# A nanobody against a DUF4166 domain-containing protein

The binder covers a largely hydrophobic surface, where leucine-rich helices lie beside loops bearing a phenylalanine and a histidine. This surface belongs to a DUF4166 domain-containing protein from Vannielia litorea.

Target sequence: MTSPFAEALGADFTRLPPAVQALHAGPGRWAGQAEVTRGSHPLARLGLALGHFPPAGRGPVTVEIAPEGQGEAWVRRFGTHEMRSHIAPGPVERIGAITVALRLTADPEGISIAIDSTRAFGLPIPGWLAPRSISREGVDAQGRFTFDIGARLPGGALLIRYTGWLAPA

Starting nanobody (VHH): EVQLQESGGGLVQAGGSLRLSCAASGSTSSILAMGWYRQAPGKQREVVAVIASGGITLYVDSVKGRFTISRDNAKNTVYLQMNSLKPEDTAVYYCNVYVGGGPDGTEWGKGTLVTVSS

This is the structural model for those sequences.
Amino acid sequence: MTSPFAEALGADFTRLPPAVQALHAGPGRWAGQAEVTRGSHPLARLGLALGHFPPAGRGPVTVEIAPEGQGEAWVRRFGTHEMRSHIAPGPVERIGAITVALRLTADPEGISIAIDSTRAFGLPIPGWLAPRSISREGVDAQGRFTFDIGARLPGGALLIRYTGWLAPA
Amino acid sequence: EVQLQESGGGLVQAGGSLRLSCAASGSTSSILAMGWYRQAPGKQREVVAVIASGGITLYVDSVKGRFTISRDNAKNTVYLQMNSLKPEDTAVYYCNVYVGGGPDGTEWGKGTLVTVSS
């Protein structure tokens, strides 16, 4: 079964760094380190609660990826905090009460991830409230998968950012 | 835990109005949002309107301008004012609360039937 990211990227997927291809090759277990920064704006705090985003801090992270329906279940654990999402073809990601339609762009160094639209509780979020992505996946000098995933509110206030690296667990 | 009790359903002619109420009781301090969903015969349950903490409201497009969701925080009660009702609004309407903790962090009422005759 092809991962939703690999399916969306098509031929461009095969030109990505090996670690990025491996992470998105399908089911697997990954472990590494992450740093989480949370926004403080009241709307950001609400969005973080609706998506069960992790608390701020540094520490170990694990990612389990398994088949679920037509897509994948992703279980990210930041220490003892579990953040579960489902990634369907499109790709479309559901995280708690939040659903985002993603647009992926590949280059030789990694993947840039944009948000085309956002829903909460299945309802569309108007553009003046919808988050903007600041997200990228890549590799470090050691060849490890890296992530720098985040979003801002339209006015520029940070919603969340988590950065780090993963290796096979 | 949160318990939910809906009221206000019934039979109404097209163009008419109804107001649904849903009172929440129990562990209500953790409620992040309250909403209304509906299920027509033979169809899947669909979201109608949600009011989140802080007062942000969201609506499905088919009810915008006709339905208004509101909340009385002192009574932990959510309302759905339904105006200009159409036969396609006929459904069982369910109250719902979201307390966080992922998709299964929600609690549902038993539903109240709304029938709109032509």
């Amino acid at each position: 079964m092809t991962s939703p990211f690999a399916e969306a990227l098509g031929a461009d997927f095969t030109r990505l760094p090996p670690a990025v291809q491996a992470l998105h090759a399908g089911p697997g277990r990954w472990a590494g380190q992450a740093e989480v920064t949370r926004g403080s704006h009241p709307l950001a705090r609400l969005g973080l609660a609706l998506g069960h985003f992790p608390p701020a801090g540094r520490g170990p992270v694990t990612v389990e990826i398994a088949p679920e329906g037509q897509g994948e279940a992703w279980v990210r654990r930041f220490g003892t905090h579990e953040m579960r999402s489902h990634i369907a073809p499109g790709p479309v990601e559901r995280i708690g009460a939040i659903t985002v339609a993603l647009r992926l762009t590949a280059d030789p160094e990694g993947i840039s991830i944009a948000i085309d639209s956002t829903r909460a509780f299945g309802l569309p979020i108007p553009g003046w409230l919808a988050p903007r992505s600041i997200s990228r996946e890549g590799v470090d000098a050691q060849g490890r998968f890296t992530f720098d995933i985040g979003a801002r509110l339209p006015g520029g206030a940070l919603l969340i950012r988590y950065t780090g690296w993963l290796a096979p667990a | 835990e949160v318990q939910l009790q809906e009221s206000g359903g019934g039979l109404v002619q097209a163009g008419g109005s109804l107001r649904l109420s849903c009172a929440a009781s129990g562990s209500t301090s953790s409620i992040l949002a309250m909403g209304w969903y509906r299920q027509a015969p033979g169809k899947q349950r669909e979201v109608v309107a949600v009011i989140a903490s802080g007062g942000i409201t969201l609506y499905v497009d088919s009810v915008k301008g006709r339905f208004t969701i509101s909340r009385d925080n002192a009574k932990n009660t959510v309302y759905l004012q339904m105006n200009s009702l159409k036969p396609e609004d006929t459904a069982v309407y369910y109250c719902n609360v979201y307390v966080g903790g992922g998709p299964d962090g929600t609690e549902w009422g038993k539903g109240t039937l709304v029938t709109v005759s032509s």

Structures and outcomes are all computed, not measured, with each effect judged by how a structure prediction model scores the interface. Numbering is sequential along each chain and follows no antibody scheme. Edited positions are always the binder's.

At the start, the binder's CDR1 places L32 on target A49 and L50, and A33 on target F121. Binder V47, V50 and L58 gather around target L123, while I56 reaches target L43 and L129. CDR3 supplies the hydrogen bonds.

## CDR3 and the neighbouring loops

Trial 1 changes Y to F at position 98 and G to S at position 101. Y98 packs against target L50, A97 and F121 and hydrogen bonds to H52 and the L50 backbone, while the G101 backbone also bonds to H52. Predicted binding is greatly reduced. The model finds no reliable pose, so neither the missing hydroxyl nor the less flexible loop can be singled out.

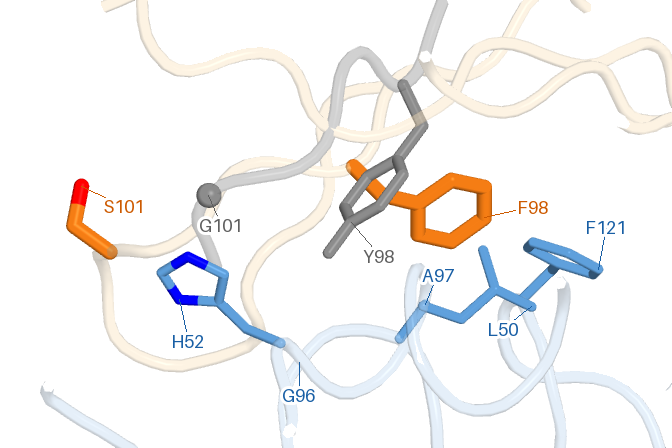
Y to F at 98 and G to S at 101 near target L50, H52, A97 and F121, with old side chains gray, new ones orange and target residues blue. Only one of the repeated predictions is pictured each time, with dashes for its possible hydrogen bonds; a bond that most other predictions lack is treated as absent in the text.

Trial 2 changes Y to G at position 59 and D to F at position 104. Y59 only grazes target L123, and D104 has no steady partner. The variant outperforms the starting design in silico, and both edits are carried forward. G59 stays marginal and F104 brushes target F121. Binder L58 gains target A120, and Y98 trades its bond to H52 for one to the A97 backbone. Replacing a charge with a ring may suit this greasy surface, though the edits are not separated.

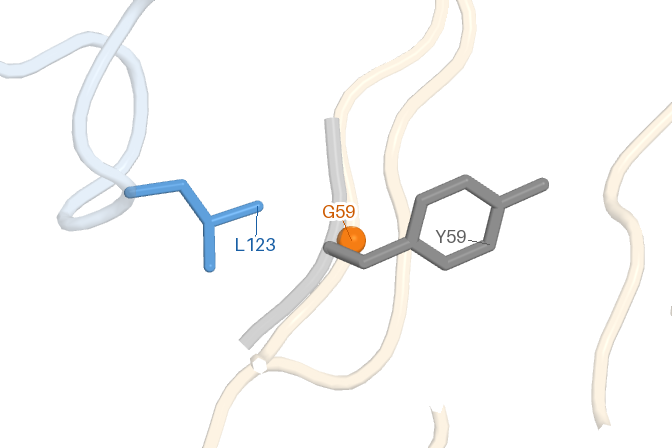
Y to G at 59, with target L123.

Trial 3 changes S to L at position 53, where the serine lightly touches target L46. The edit is expected to hurt badly. Leucine makes no firmer contact, and binder L58 loses target A120, which hardly explains so large a drop.

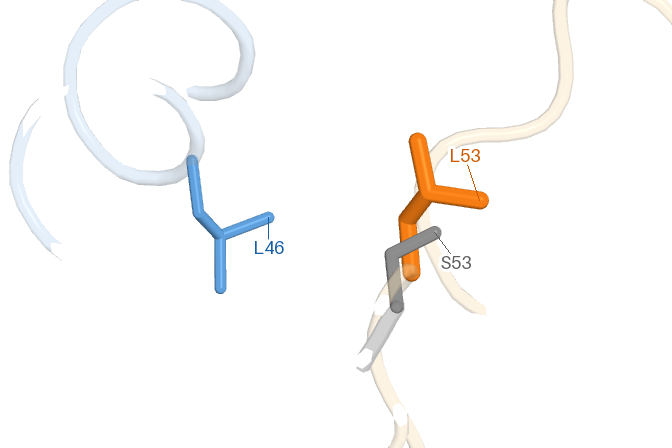
S to L at 53, with target L46.

Trial 4 changes Y to W at position 98 and F to Y at position 104. Y98 bonds to the target backbone at L50 and A97 and packs on both residues and F121, which F104 just brushes. This pair is far inferior by the score. Y104 gains packing on target G51, H52 and G96 and backbone bonds to G51 and H52, but W98 loses L50 and the tyrosine's bonds, and binder L58 leaves A120. The larger indole may not fit the tyrosine's niche.

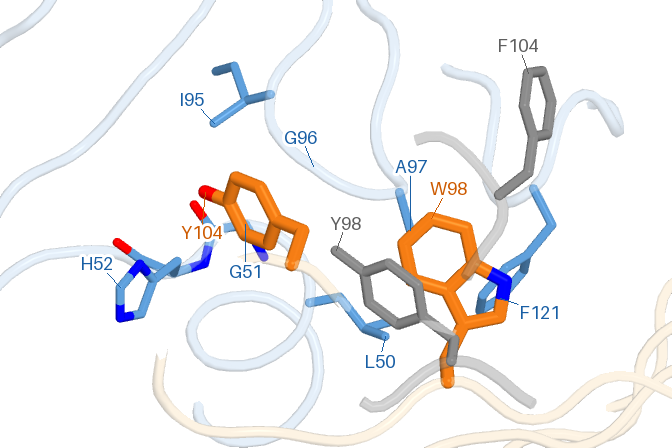
Y to W at 98 and F to Y at 104, with target L50, G51, H52, A97 and F121.

Trial 5 changes L to V at position 32, I to F at position 56 and P to A at position 103. On the target, L32 covers A49 and L50, I56 meets L43 and L129, and P103 rests on R94. The variant is predicted to bind worse. V32 keeps only A49, F56 keeps only L129, A103 has no steady contact, and binder Y98 loses its bond to A97. Thinner packing at several sites is a plausible cause.

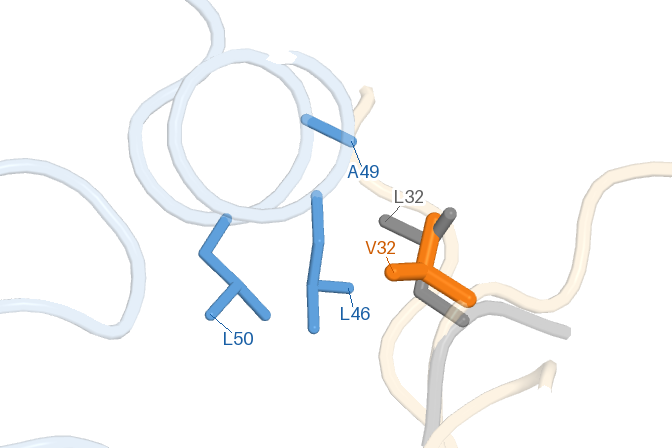
L to V at 32, with target L46, A49 and L50.

## Around target L46, L50 and F121

Trial 6 changes A to L at position 52, where the alanine packs on target L46. Predicted binding is improved, and the leucine is kept. It spans target L46 and F121, apparently filling hydrophobic space that a methyl group cannot reach. The gain comes even though binder I56 loses L43 and L58 loses A120.

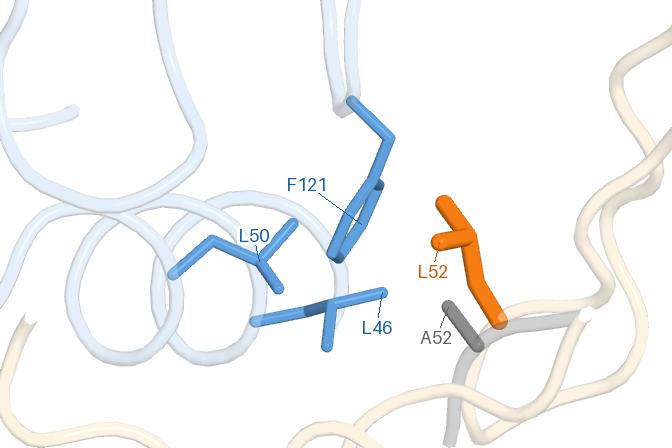
A to L at 52, with target L46, L50 and F121.

Trial 7 changes Y to F at position 98, whose ring lies against target L50, A97 and F121. The variant underperforms the best design so far in silico. Phenylalanine packs on the same residues, so the contacts do not explain the loss. The hydroxyl seems to be worth something in this background.

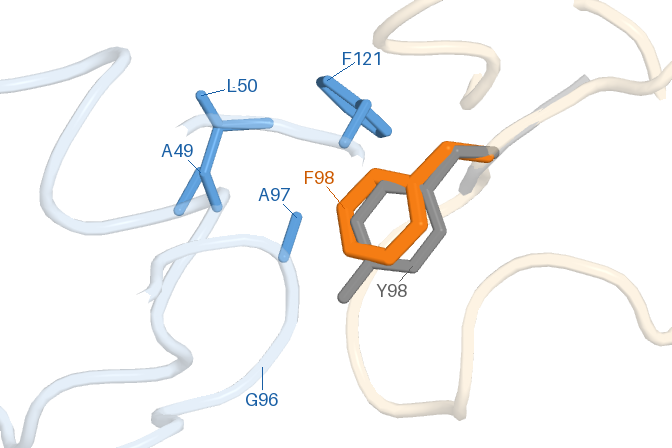
Y to F at 98, with target L50, A97 and F121.

Trial 8 changes A to S at position 33 and G to Y at position 59. A33 sits on target F121, and G59 grazes L123. Predicted binding falls steeply, and no trustworthy pose emerges. Since tyrosine 59 is already present in the starting design, suspicion leans toward a polar hydroxyl placed against the target's ring.

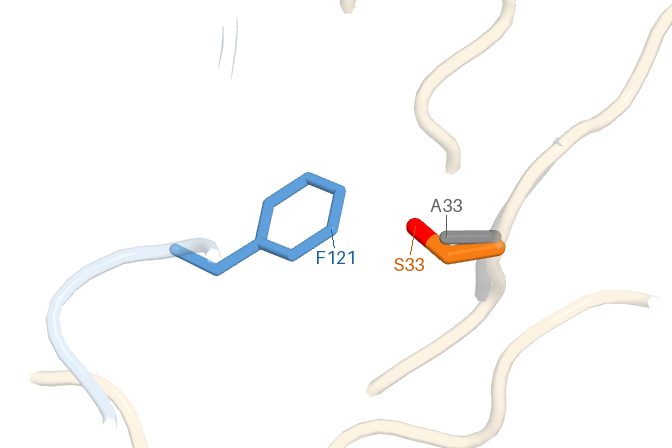
A to S at 33, laid onto the earlier design's pose, with target F121.

Trial 9 changes L to Y at position 52, replacing the side chain that bridges target L46 and F121. This variant is predicted to bind much worse. The model cannot place it with confidence. A rigid ring with a polar tip is probably too much for a space that suits leucine.

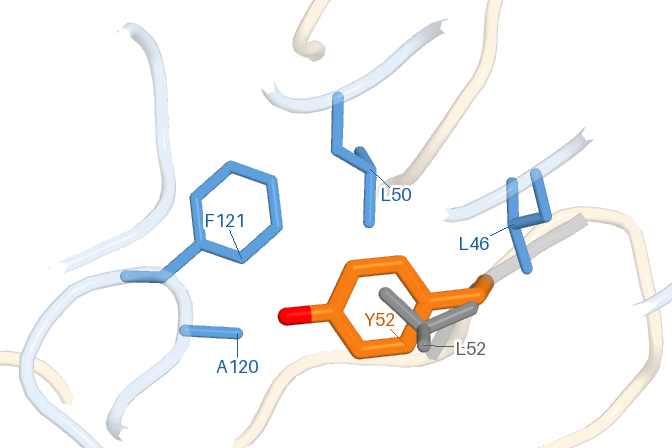
L to Y at 52, laid onto the earlier design's pose, with target L46, L50 and F121.

Trial 10 changes L to A at position 52 and S to I at position 53. L52 packs on target L46 and F121, while S53 skims L46. The pair is inferior by the score. Both new residues make only faint contact with L46. The likely cost is the lost bridge to F121, which extra bulk next door does not replace.

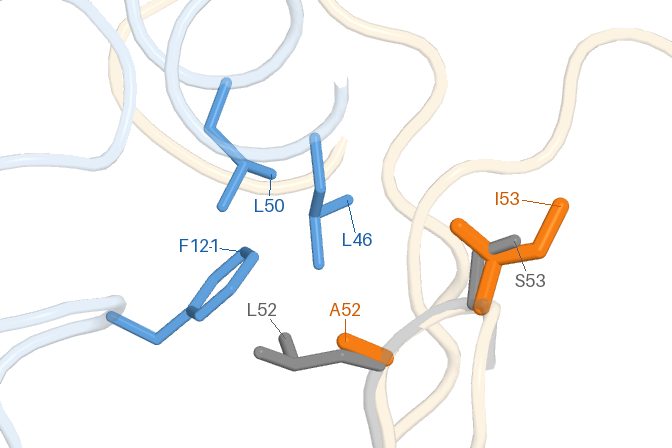
L to A at 52 and S to I at 53, with target L46, L50 and F121.

Trial 11 changes A to G at position 33 and G to D at position 101. A33 packs on target F121, and G101 is now only loosely in touch with H52. Together the edits are expected to hurt severely. No dependable pose is found. Removing the methyl from F121 could be responsible, as could adding a charge and stiffening CDR3.

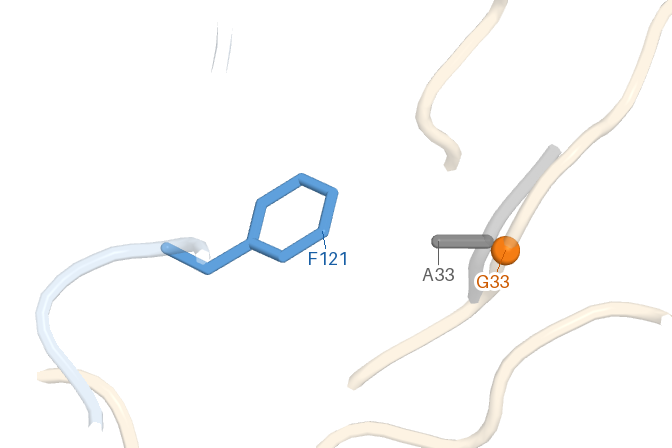
A to G at 33, laid onto the earlier design's pose, with target F121.

Trial 12 changes L to M at position 32, which lies on target A49 and L50. Predicted binding is reduced. Methionine keeps both partners, so the contacts give no clear reason. Branched leucine may simply fit the helix more snugly than a flexible, linear chain.

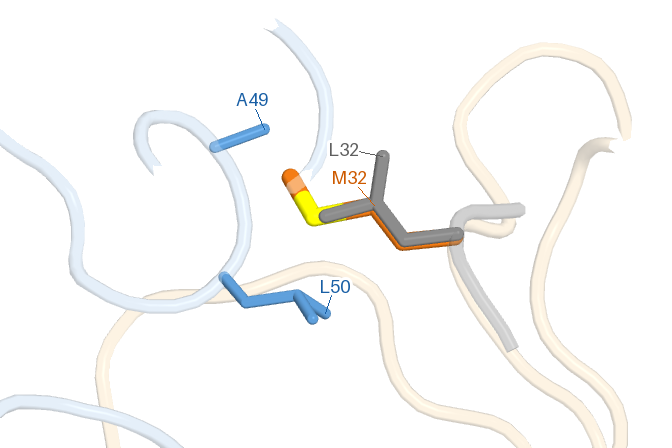
L to M at 32, with target A49 and L50.

## Along target A49 to H52 and its flanks

Trial 13 changes S to L at position 53, G to Y at position 59 and G to S at position 105. S53 and G59 graze target L46 and L123 respectively, and G105 has no steady contact. The combination outperforms the best design so far in silico, and all three edits are kept. The edited residues gain no contacts, but binder F104 now packs on target A49, G51 and H52. Serine 105 may help position that ring, although no variant isolates it. Leucine 53 fared badly in trial 3, so its effect seems to depend on its surroundings.

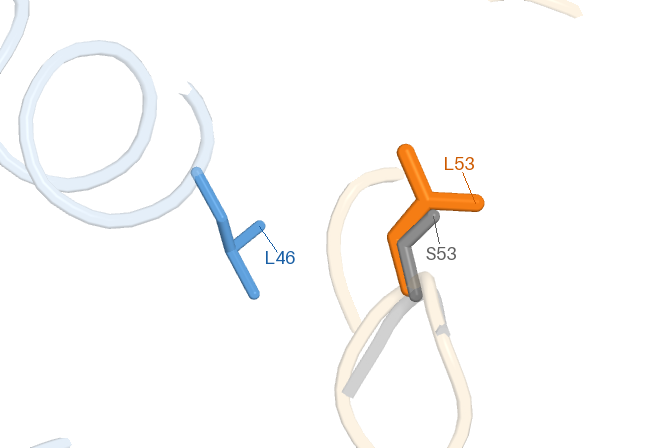
S to L at 53, with target L46.

Trial 14 changes Y to I at position 98 and G to Q at position 102. Y98 packs on target L50, A97 and F121 and bonds to the L50 and A97 backbones, while G102 skims H52. The variant is far inferior by the score. I98 retains only F121, and Q102 just reaches target H81. Binder L32 loses A49 and L50, and F104 gives up A49 while gaining A97. This spreading disruption suggests that a ring at 98 helps seat its neighbours, though glutamine may share the blame.

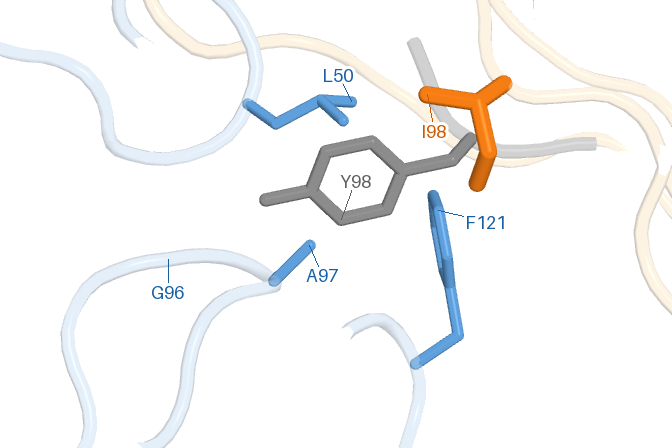
Y to I at 98, with target L50, A97 and F121.

Trial 15 changes Y to F at position 98, G to L at position 100 and T to R at position 106. Y98 has the same packing and bonds, and the other two have no steady partner. Predicted binding is essentially unchanged. F98 holds target L50 and F121, L100 grazes A49, and R106 stays clear. Binder L32 adds L46, the G102 backbone bonds to H52, and F104 swaps A49 for G96. These gains may offset the tyrosine's lost bonds.

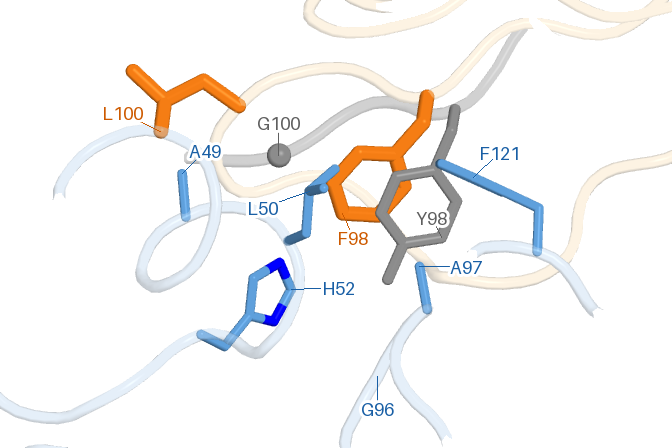
Y to F at 98 and G to L at 100, with target A49, L50, H52, A97 and F121.

Trial 16 changes Y to F at position 98 alone, removing the hydroxyl from the residue that bonds to target L50 and A97. The variant is level with the best design so far by the score, and tyrosine stays. F98 loses the bonds but packs on L50, A97 and F121, and binder F104 adds target G96. Compared with trial 7, the hydroxyl appears to matter less, perhaps because F104 now shares the load.

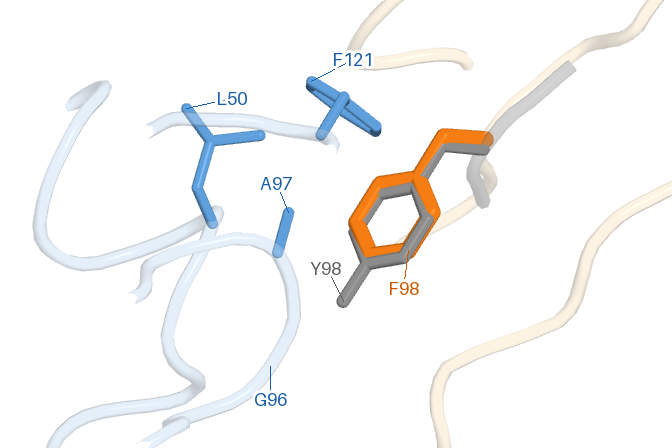
Y to F at 98, with target L50, G96, A97 and F121.

Trial 17 changes L to F at positions 32 and 52, and Y to F at position 59. L32 covers target A49 and L50, L52 bridges L46 and F121, and Y59 grazes L123. The variant is predicted to bind far worse. F32 adds target L46, F52 adds L50 and F59 also brushes P124, but binder Y98 loses its packing and bond to A97. Two new rings against the same helix may crowd the interface and displace the tyrosine.

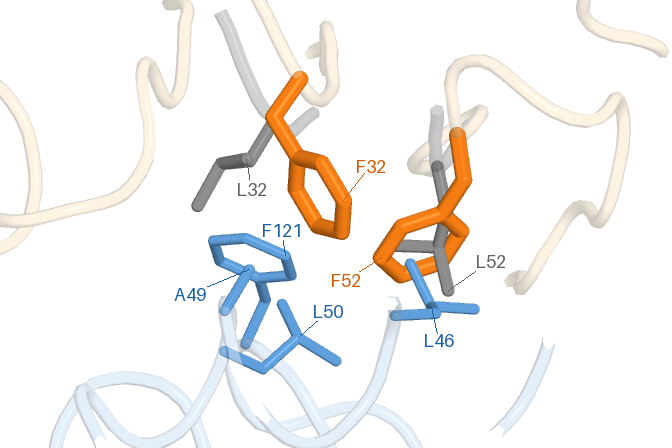
L to F at 52 and 32, with target L46, A49, L50 and F121.

## The whole interface

The best design overall comes from trial 13. It has a confidently modelled interface and is predicted to bind far better than the start. Its net edits are A to L at position 52, S to L at position 53, D to F at position 104 and G to S at position 105.

Final sequence: EVQLQESGGGLVQAGGSLRLSCAASGSTSSILAMGWYRQAPGKQREVVAVILLGGITLYVDSVKGRFTISRDNAKNTVYLQMNSLKPEDTAVYYCNVYVGGGPFSTEWGKGTLVTVSS

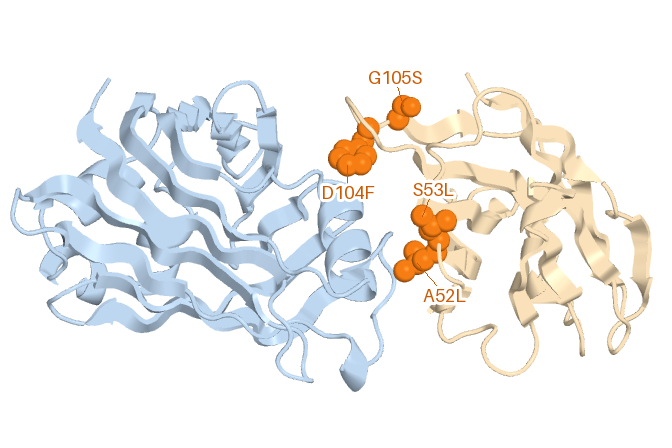
The final complex, with the target pale blue, the binder pale orange and side chains that differ from the start as orange spheres.

The predictions favor closely fitted hydrophobic side chains around target L46, L50 and F121. Leucine at binder position 52 bridges L46 and F121 and is the only gain traced to a single edit. Leucine is also preferred at 32, against target A49 and L50. Alanine at 33 appears to suit F121, although its replacements come only with other edits. Binder V47, V50, L58 and V60 surround target L123 and I56 meets L129, but the trials say little about alternatives there.

In CDR3, the predictions favor a six-membered aromatic ring at 98, against target L50, A97 and F121. Tyrosine is the safer choice, with phenylalanine matching it only in the final background. Phenylalanine at 104 covers target A49 through H52.

The predictions argue against rings at 52, replacing L32 or A33, and tryptophan or isoleucine at 98. Variants that replace the glycines at 101 or 102 also fare badly, though much of this evidence comes from combined edits. Added contacts alone do not improve predicted binding, and bulk is best avoided where it unseats Y98.